The target is a Roadblock/LAMTOR2 domain-containing protein from Methanosarcinales: MVLPKEGGLTKSDELKSVLKDIELIGDIQASSIVSKDGLMMVSDCTGNVDADLIGAMVAMLIRSAGHVVEELQKGGVEYLLLHTESGDILIMNVCSGAILCVVTDKYENLGLTIVGMKKASDKIKNILGG

The starting binder is a 118-residue nanobody, numbered sequentially along its chain: QVQLQESGGGLVQAGGSLRLSCAASGSISGSNFTGWYRQAPGKEREFVAAISSDGFPDYADSVKGRFTISRDNAKNTVYLQMNSLKPEDTAVYYCAVFLFGPKAKAYWGQGTQVTVSS

Structure prediction before any mutation:
């Protein structure tokens, strides 16, 4: 149960605009920005999706991947790609404890999606000040 | 429908220990995670620890080595053993269960207060 802070309404609109820009790539089913603690900050998807569950899942996945790369001495995780039977899920570390998650329903725009997410990551960093 | 009941909170001196319990009632099947979160006054809720239905634990850096999460599947109960408690651990601790699958959903408890005095 996390509600947006009153002082964050303008930032929430800016973050949602970043998600809309990613979705212009096409074939994007959903996108979201999640804190490192698994708390949903903003999302752009339709339907009855449980934001707390998605946030917790995304944070847990990236944290687990971080442990693996640390154990194997590979530095930090840049992003995860979950290649599924019906599209891709991309989970990218952003700045200052934010995570960007994008879900596609097709495979053909993967390269463009990754580039778009990197550009979005820069915008999110500027919005969150960090 | 799943209902969660946290227990085991209270007042403890710094350096002391508490064990929190999260008992789930209702039907839990399939893959899931159970997590503990905490929220101190004036702060955002933060992740503390989680354990998968298969028993794999994960911890926030701030509690590694001090807290241990475990589960008893027969009792549908997850435990958080908190040792070497610090005043900074003072918060309301919430249990959450995250069910996966076609009807994926998160369930939250009402929270239990932990207060660590210096």

The site is mostly helical. Target residues L53, A56, M57 and M60 form a hydrophobic strip, with the acidic D50 and D52 at one end, R63 at the other, and a loop carrying D37 and L39 alongside.

The nanobody covers the strip with F33 from CDR1 and F98 and F100 from CDR3. Its A106 backbone hydrogen-bonds to target D50, and D58 in CDR2 forms a salt bridge with target R63. From the framework, W108 hydrogen-bonds to target D52, F47 lies against target D37 and R63, and R45 meets target L39.

Every structure and outcome here is computed; no binding was measured. Each design is built on the best one so far, called the parent sequence, and compared with it.

## Design 1: D58W+A104Y+A106K

As far as binding the target goes, D58W+A104Y+A106K is predicted to be highly detrimental. No reliable binding pose emerges, so any explanation rests on the parent's contacts. Tryptophan cannot replace the charge that D58 offers target R63, and two small CDR3 alanines near target D50 and L53 become much bulkier. Lost charge pairing or crowding could be responsible.

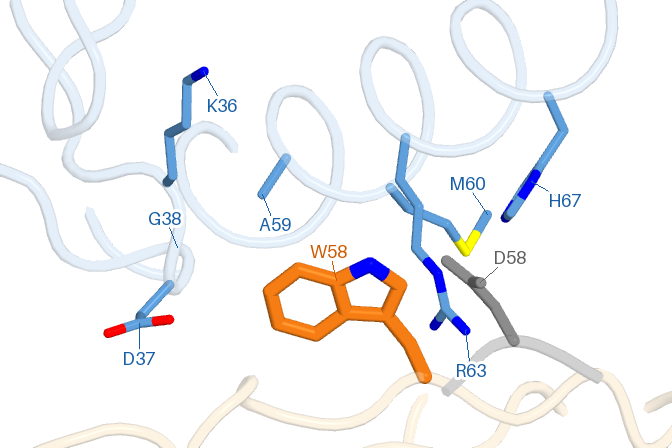
D58W near target D37, M60 and R63, with the old side chain in gray, the new one in orange and target residues in blue. Here and below, any dashes link polar atoms that lie close in one sampled model; the description keeps to bonds found in a majority of the models.

## Design 2: F100S+K105R

With F100S+K105R installed, the nanobody is expected to be a roughly equivalent binder, and the parent sequence stays. Serine gives up the contacts F100 made with target L53 and M57, and binder R45 loses target L39. Arginine at 105, like lysine, only grazes target D50 and L53. The ring at 100 appears to matter less than its contacts suggest.

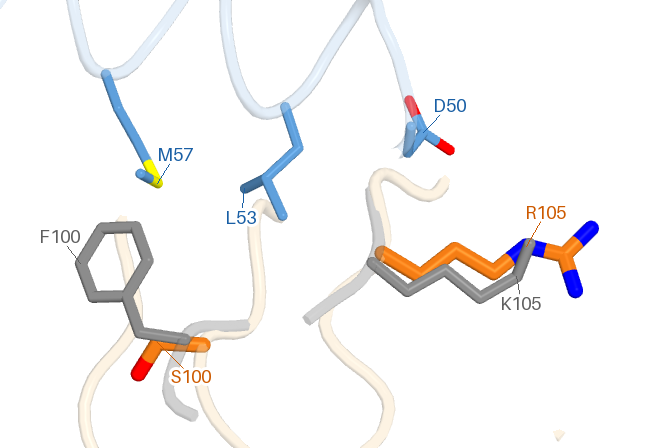
F100S+K105R beside target D50, L53 and M57.

## Design 3: D58G+F100H+K105N

Applied to the parent sequence, D58G+F100H+K105N strongly disfavors predicted binding. The nanobody cannot be placed with confidence. Positions 100 and 105 have just tolerated other changes, so suspicion falls on glycine at 58, which removes the salt bridge to target R63.

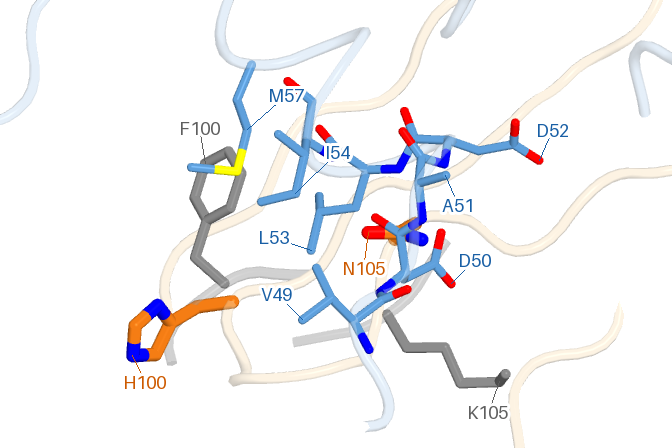
F100H+K105N laid onto the parent's pose, near target D50, L53 and M57.

## Design 4: L99N+F100P

Grafting L99N+F100P onto the parent sequence greatly loosens its modelled grip on the target. In the parent, L99 only brushes target L53, while F100 rests on L53 and M57. The variant has no dependable pose. Since serine was tolerated at 100, the trouble may be proline's constraint on the CDR3 backbone or the polar residue at 99.

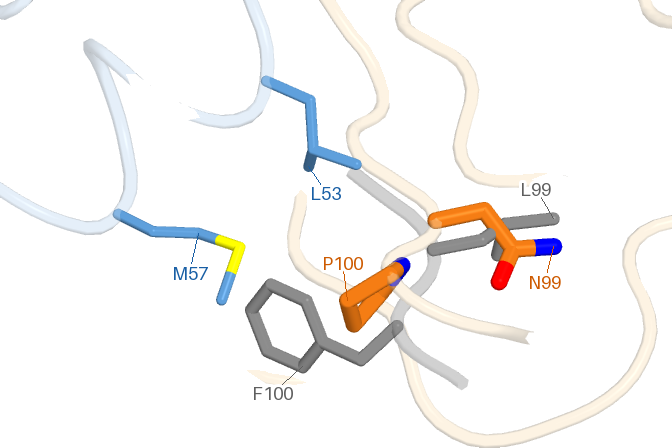
L99N+F100P next to target L53 and M57.

## Design 5: F33P+L99F+F100V

For predicted binding, F33P+L99F+F100V is severely detrimental. The complex becomes uncertain. Proline removes the ring that met target M60 and may distort CDR1, while the other two substitutions reshape CDR3 near target L53. Their effects cannot be separated.

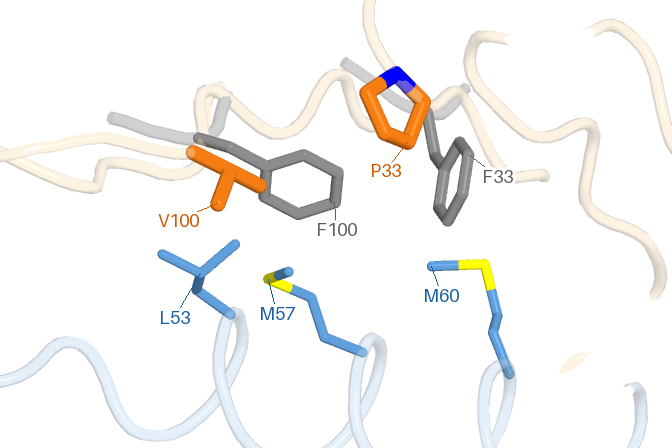
F33P+F100V with target L53, M57 and M60.

## Design 6: D58E+Y59G+A106V

With D58E+Y59G+A106V in place, the nanobody is predicted to be a far inferior binder. It finds no convincing pose. Glutamate keeps the charge facing target R63 but lengthens its reach, and branched valine may crowd the backbone bond to target D50. Binder Y59 has no consistent target contact, though glycine there could destabilize CDR2.

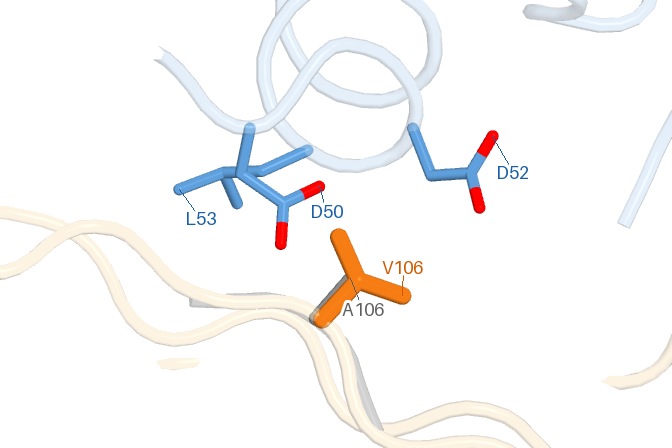
A106V overlaid on the parent's pose, beside target D50, D52 and L53.

## Design 7: D58Y+F98Y+A104V

Introduced into the parent sequence, D58Y+F98Y+A104V is computed to disfavor binding heavily. The pose is too uncertain to read new contacts from. Tyrosine at 58 cannot form the salt bridge with target R63, and tyrosine at 98 adds a hydroxyl to a ring seated against target D52, L53 and A56. Either could be costly, whereas A104 had only marginal contact.

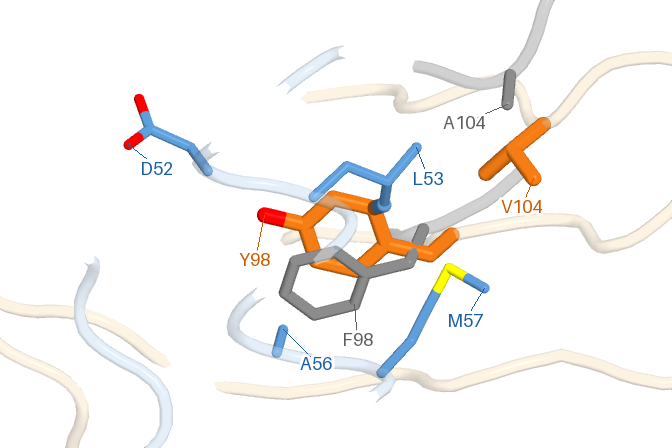
F98Y+A104V near target D52, L53, A56 and M57.

## Design 8: S31N+F100I

Grafting S31N+F100I onto the parent sequence improves its predicted grip. Position 31 in CDR1 makes no lasting target contact before or after. Isoleucine at 100 lets go of target L53 and M57, and binder F33 picks up both, while A106 loses its contact with target D52.

A smaller residue at 100 may let F33 settle onto the hydrophobic strip, although an indirect effect of N31 is also possible. Both substitutions are carried forward.

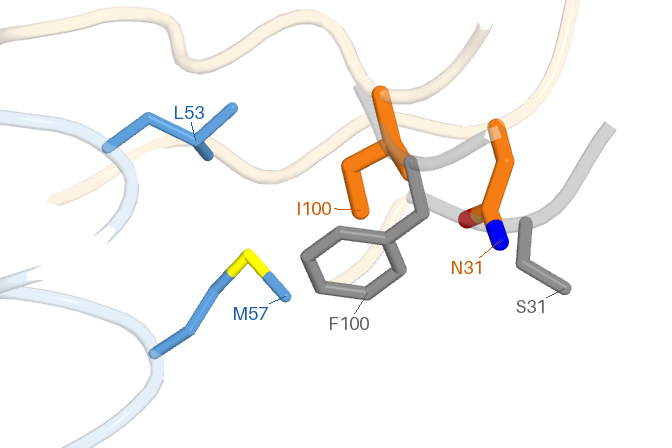
S31N+F100I with target L53 and M57.

## Design 9: F33Y+L99Q+A106S

As far as binding goes, F33Y+L99Q+A106S is predicted to be about neutral, and it is not kept. Serine at 106 retains the backbone bond to target D50 and adds a hydrogen bond of its own. However, Y33 holds target M57 and M60 without L53 and A56, and binder W108 loses its packing against target D52. Q99 skims target L53 as leucine did. Gains and losses may cancel.

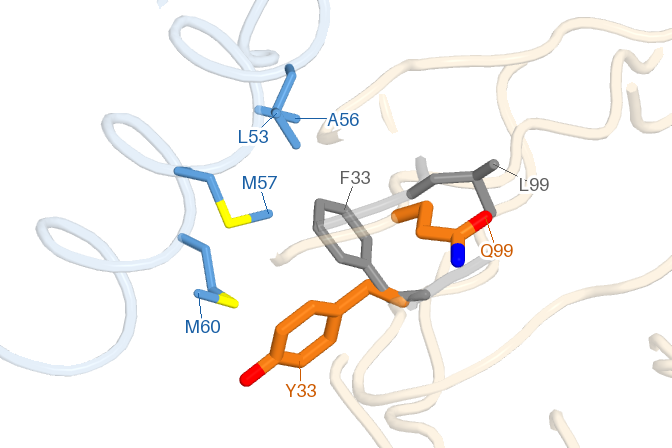
F33Y+L99Q along target L53, A56, M57 and M60.

## Design 10: P57L+K103Q+A106S

With P57L+K103Q+A106S installed, the nanobody is expected to be a superior binder. S106 again adds a hydrogen bond to target D50, whose carboxylate is a natural partner for a small hydroxyl. Binder positions 57 and 103 make no steady contact in either form, but F56 in CDR2 now rests on target M60, perhaps because removing the neighboring proline relaxes the loop. No single substitution can claim the gain, and all three join the parent sequence.

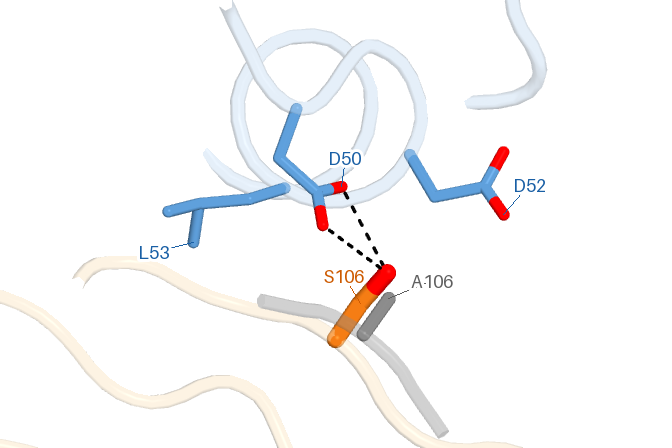
A106S beside target D50, D52 and L53.

## Design 11: F33M+F98H

Applied to the parent sequence, F33M+F98H disfavors predicted binding. M33 keeps target A56 and M57 but loses L53 and M60. H98 meets the same residues as phenylalanine, with a more polar ring. New contacts appear elsewhere: binder D58 with target M60, I100 with target L53, and the K105 backbone with target D50. They apparently fail to make up for poorer hydrophobic coverage in the center.

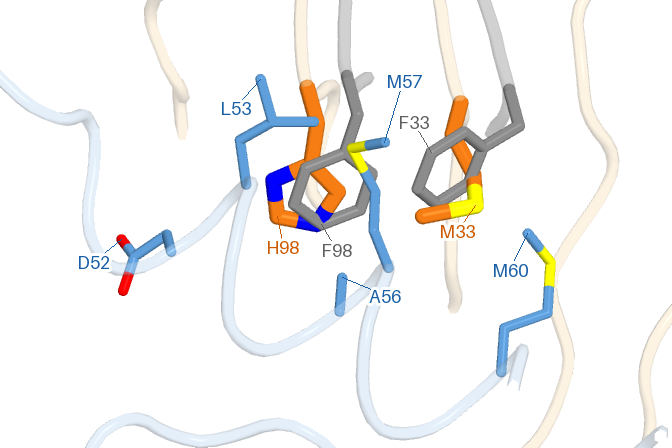
F33M+F98H against target D52, L53, A56, M57 and M60.

## Design 12: F56T+I100F+S106K

Adding F56T+I100F+S106K to the parent sequence sharply loosens its computed grip. No trustworthy pose remains. Threonine removes the ring that lay on target M60, and phenylalanine restores bulk at 100. Lysine might seem a good match for target D50, but it may be too long for the place where serine hydrogen-bonds.

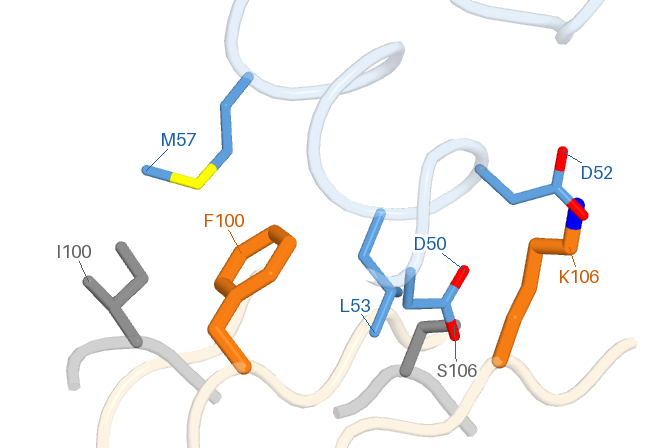
I100F+S106K near target D50, D52, L53 and M57.

## Design 13: F98Y+I100F+K105H

In terms of predicted binding, F98Y+I100F+K105H is highly detrimental. Y98 keeps the contacts of F98, and H105 only grazes target D50. F100 regains target L53 and M57, but binder F33 loses L53 and W108 no longer lies against target D52. This fits the idea that rings at 33 and 100 compete for one surface, though the hydroxyl at 98 may also carry a cost.

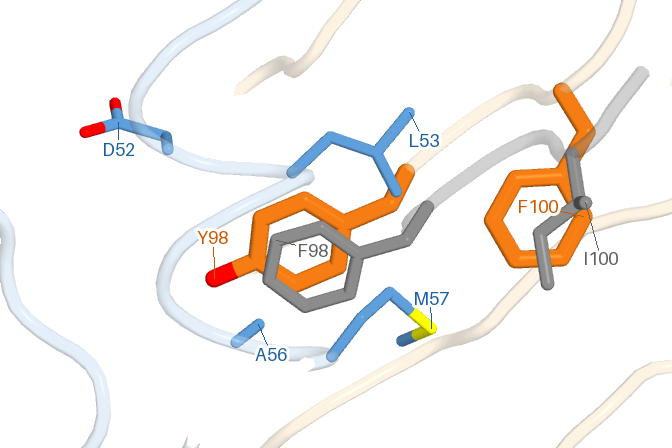
F98Y+I100F with target D52, L53, A56 and M57.

## Design 14: G30S+Q103N+A104G

With G30S+Q103N+A104G in place, the nanobody is predicted to be a better binder. Positions 30 and 103 have no regular target contact before or after, and G104 brushes target D50 and L53 just as alanine did. These contacts do not explain the gain. All three substitutions are carried forward.

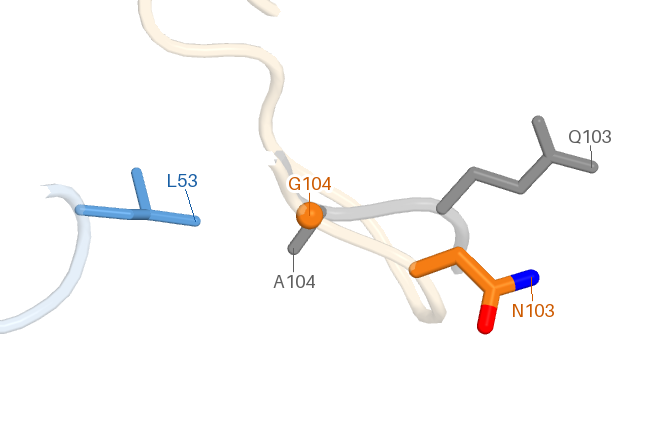
Q103N+A104G near target L53.

## Design 15: F33L+F56V+F98I

Made in the parent sequence, F33L+F56V+F98I is expected to disfavor binding strongly. The nanobody has no clear placement. The three rings together covered the target from D52 to M60, and their replacements are hydrophobic but smaller. The strip seems to need size and flat shape as well as greasiness.

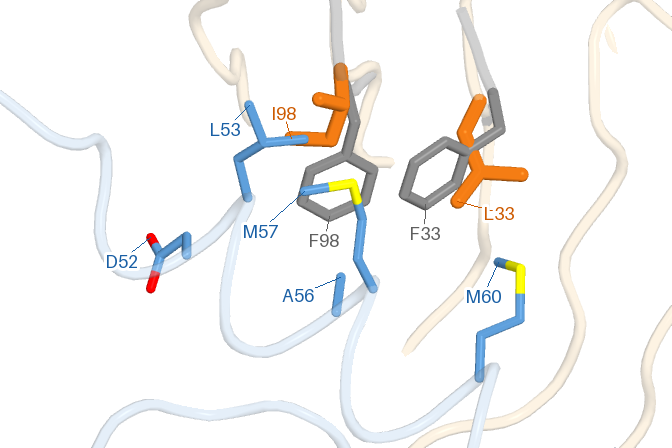
F33L+F98I laid onto the parent's pose, with target D52, L53, A56, M57 and M60.

## Design 16: A50R+F98K+K105I

Grafting A50R+F98K+K105I onto the parent sequence greatly weakens its predicted grip. The pose is unresolved. Binder A50 in CDR2 sits at the edge of target M60, where arginine may not fit. Lysine at 98 could pair with target D52, but it would also bring a charge against the nonpolar L53 and A56. K105 had little contact to lose.

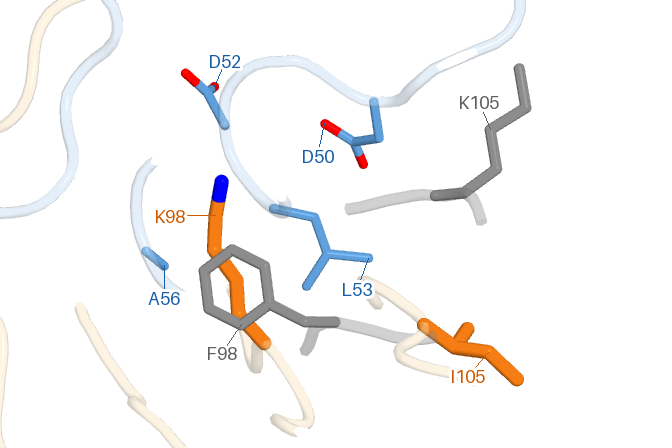
F98K+K105I beside target D50, D52, L53 and A56.

## Design 17: F56W+D58L+I100Y

As far as modelled binding goes, F56W+D58L+I100Y is very detrimental. No credible complex forms. Leucine is close to aspartate in size but has no charge for target R63, and the larger side chains at 56 and 100 may overfill their places on target M60 and M57.

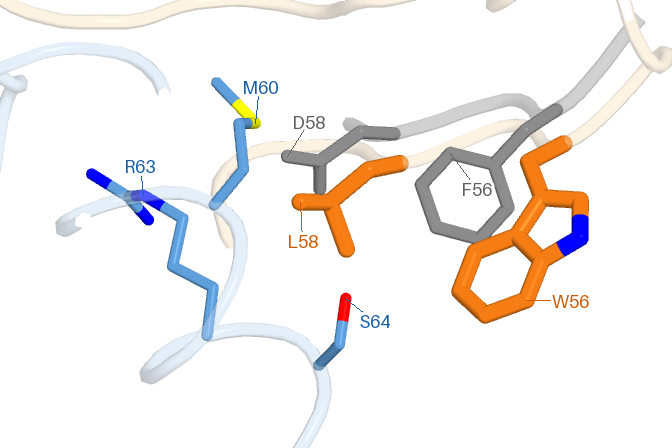
F56W+D58L near target M60, R63 and S64.

## Design 18: F33M+F98Y+S106Y

With F33M+F98Y+S106Y installed, the nanobody is expected to be a much poorer binder. Its position on the target is uncertain. Both central phenylalanines change, and tyrosine at 106 probably holds its hydroxyl too far out to reproduce serine's bond to target D50.

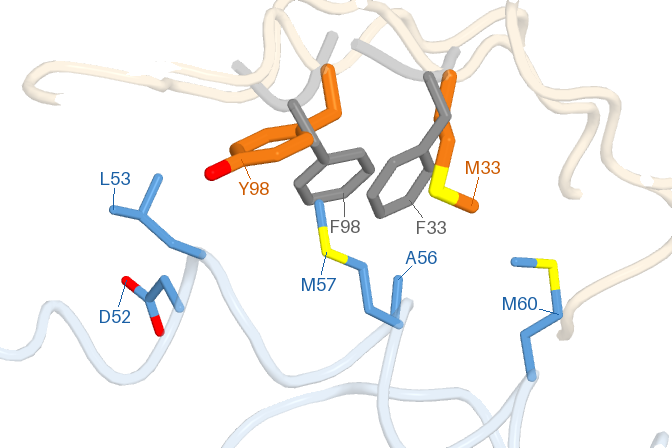
F33M+F98Y against target D52, L53, A56, M57 and M60.

## What this target wants

The best sequence is design 14, which carries G30S+S31N+P57L+F100I+K103N+A104G+A106S relative to the start: QVQLQESGGGLVQAGGSLRLSCAASGSISSNNFTGWYRQAPGKEREFVAAISSDGFLDYADSVKGRFTISRDNAKNTVYLQMNSLKPEDTAVYYCAVFLIGPNGKSYWGQGTQVTVSS

It is predicted to bind far better than the starting nanobody, with moderate confidence in the modelled interface.

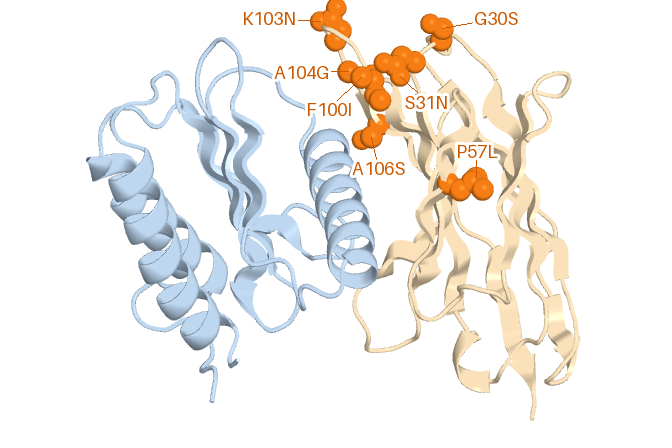
The final complex, with the target in pale blue, the binder in pale orange and side chains that differ from the start as orange spheres.

Because substitutions always came in groups, preferences at single positions are inferences. The predictions favor phenylalanines over the hydrophobic strip: binder F33 across target L53, A56, M57 and M60, F98 on target D52, L53 and A56, and F56 on target M60. Beside them, they favor isoleucine over another ring at 100.

At the ends of the strip, they favor short polar partners: binder D58 for target R63, and S106 for target D50. Every design that replaces D58 or F98 is predicted to bind worse, even when the change is conservative. Framework residues R45, F47 and W108 complete the interface and were never varied.

The predictions argue against losing the aspartate at 58, putting polar or smaller side chains at 98, adding bulk at 106, and introducing proline at 33 or 100.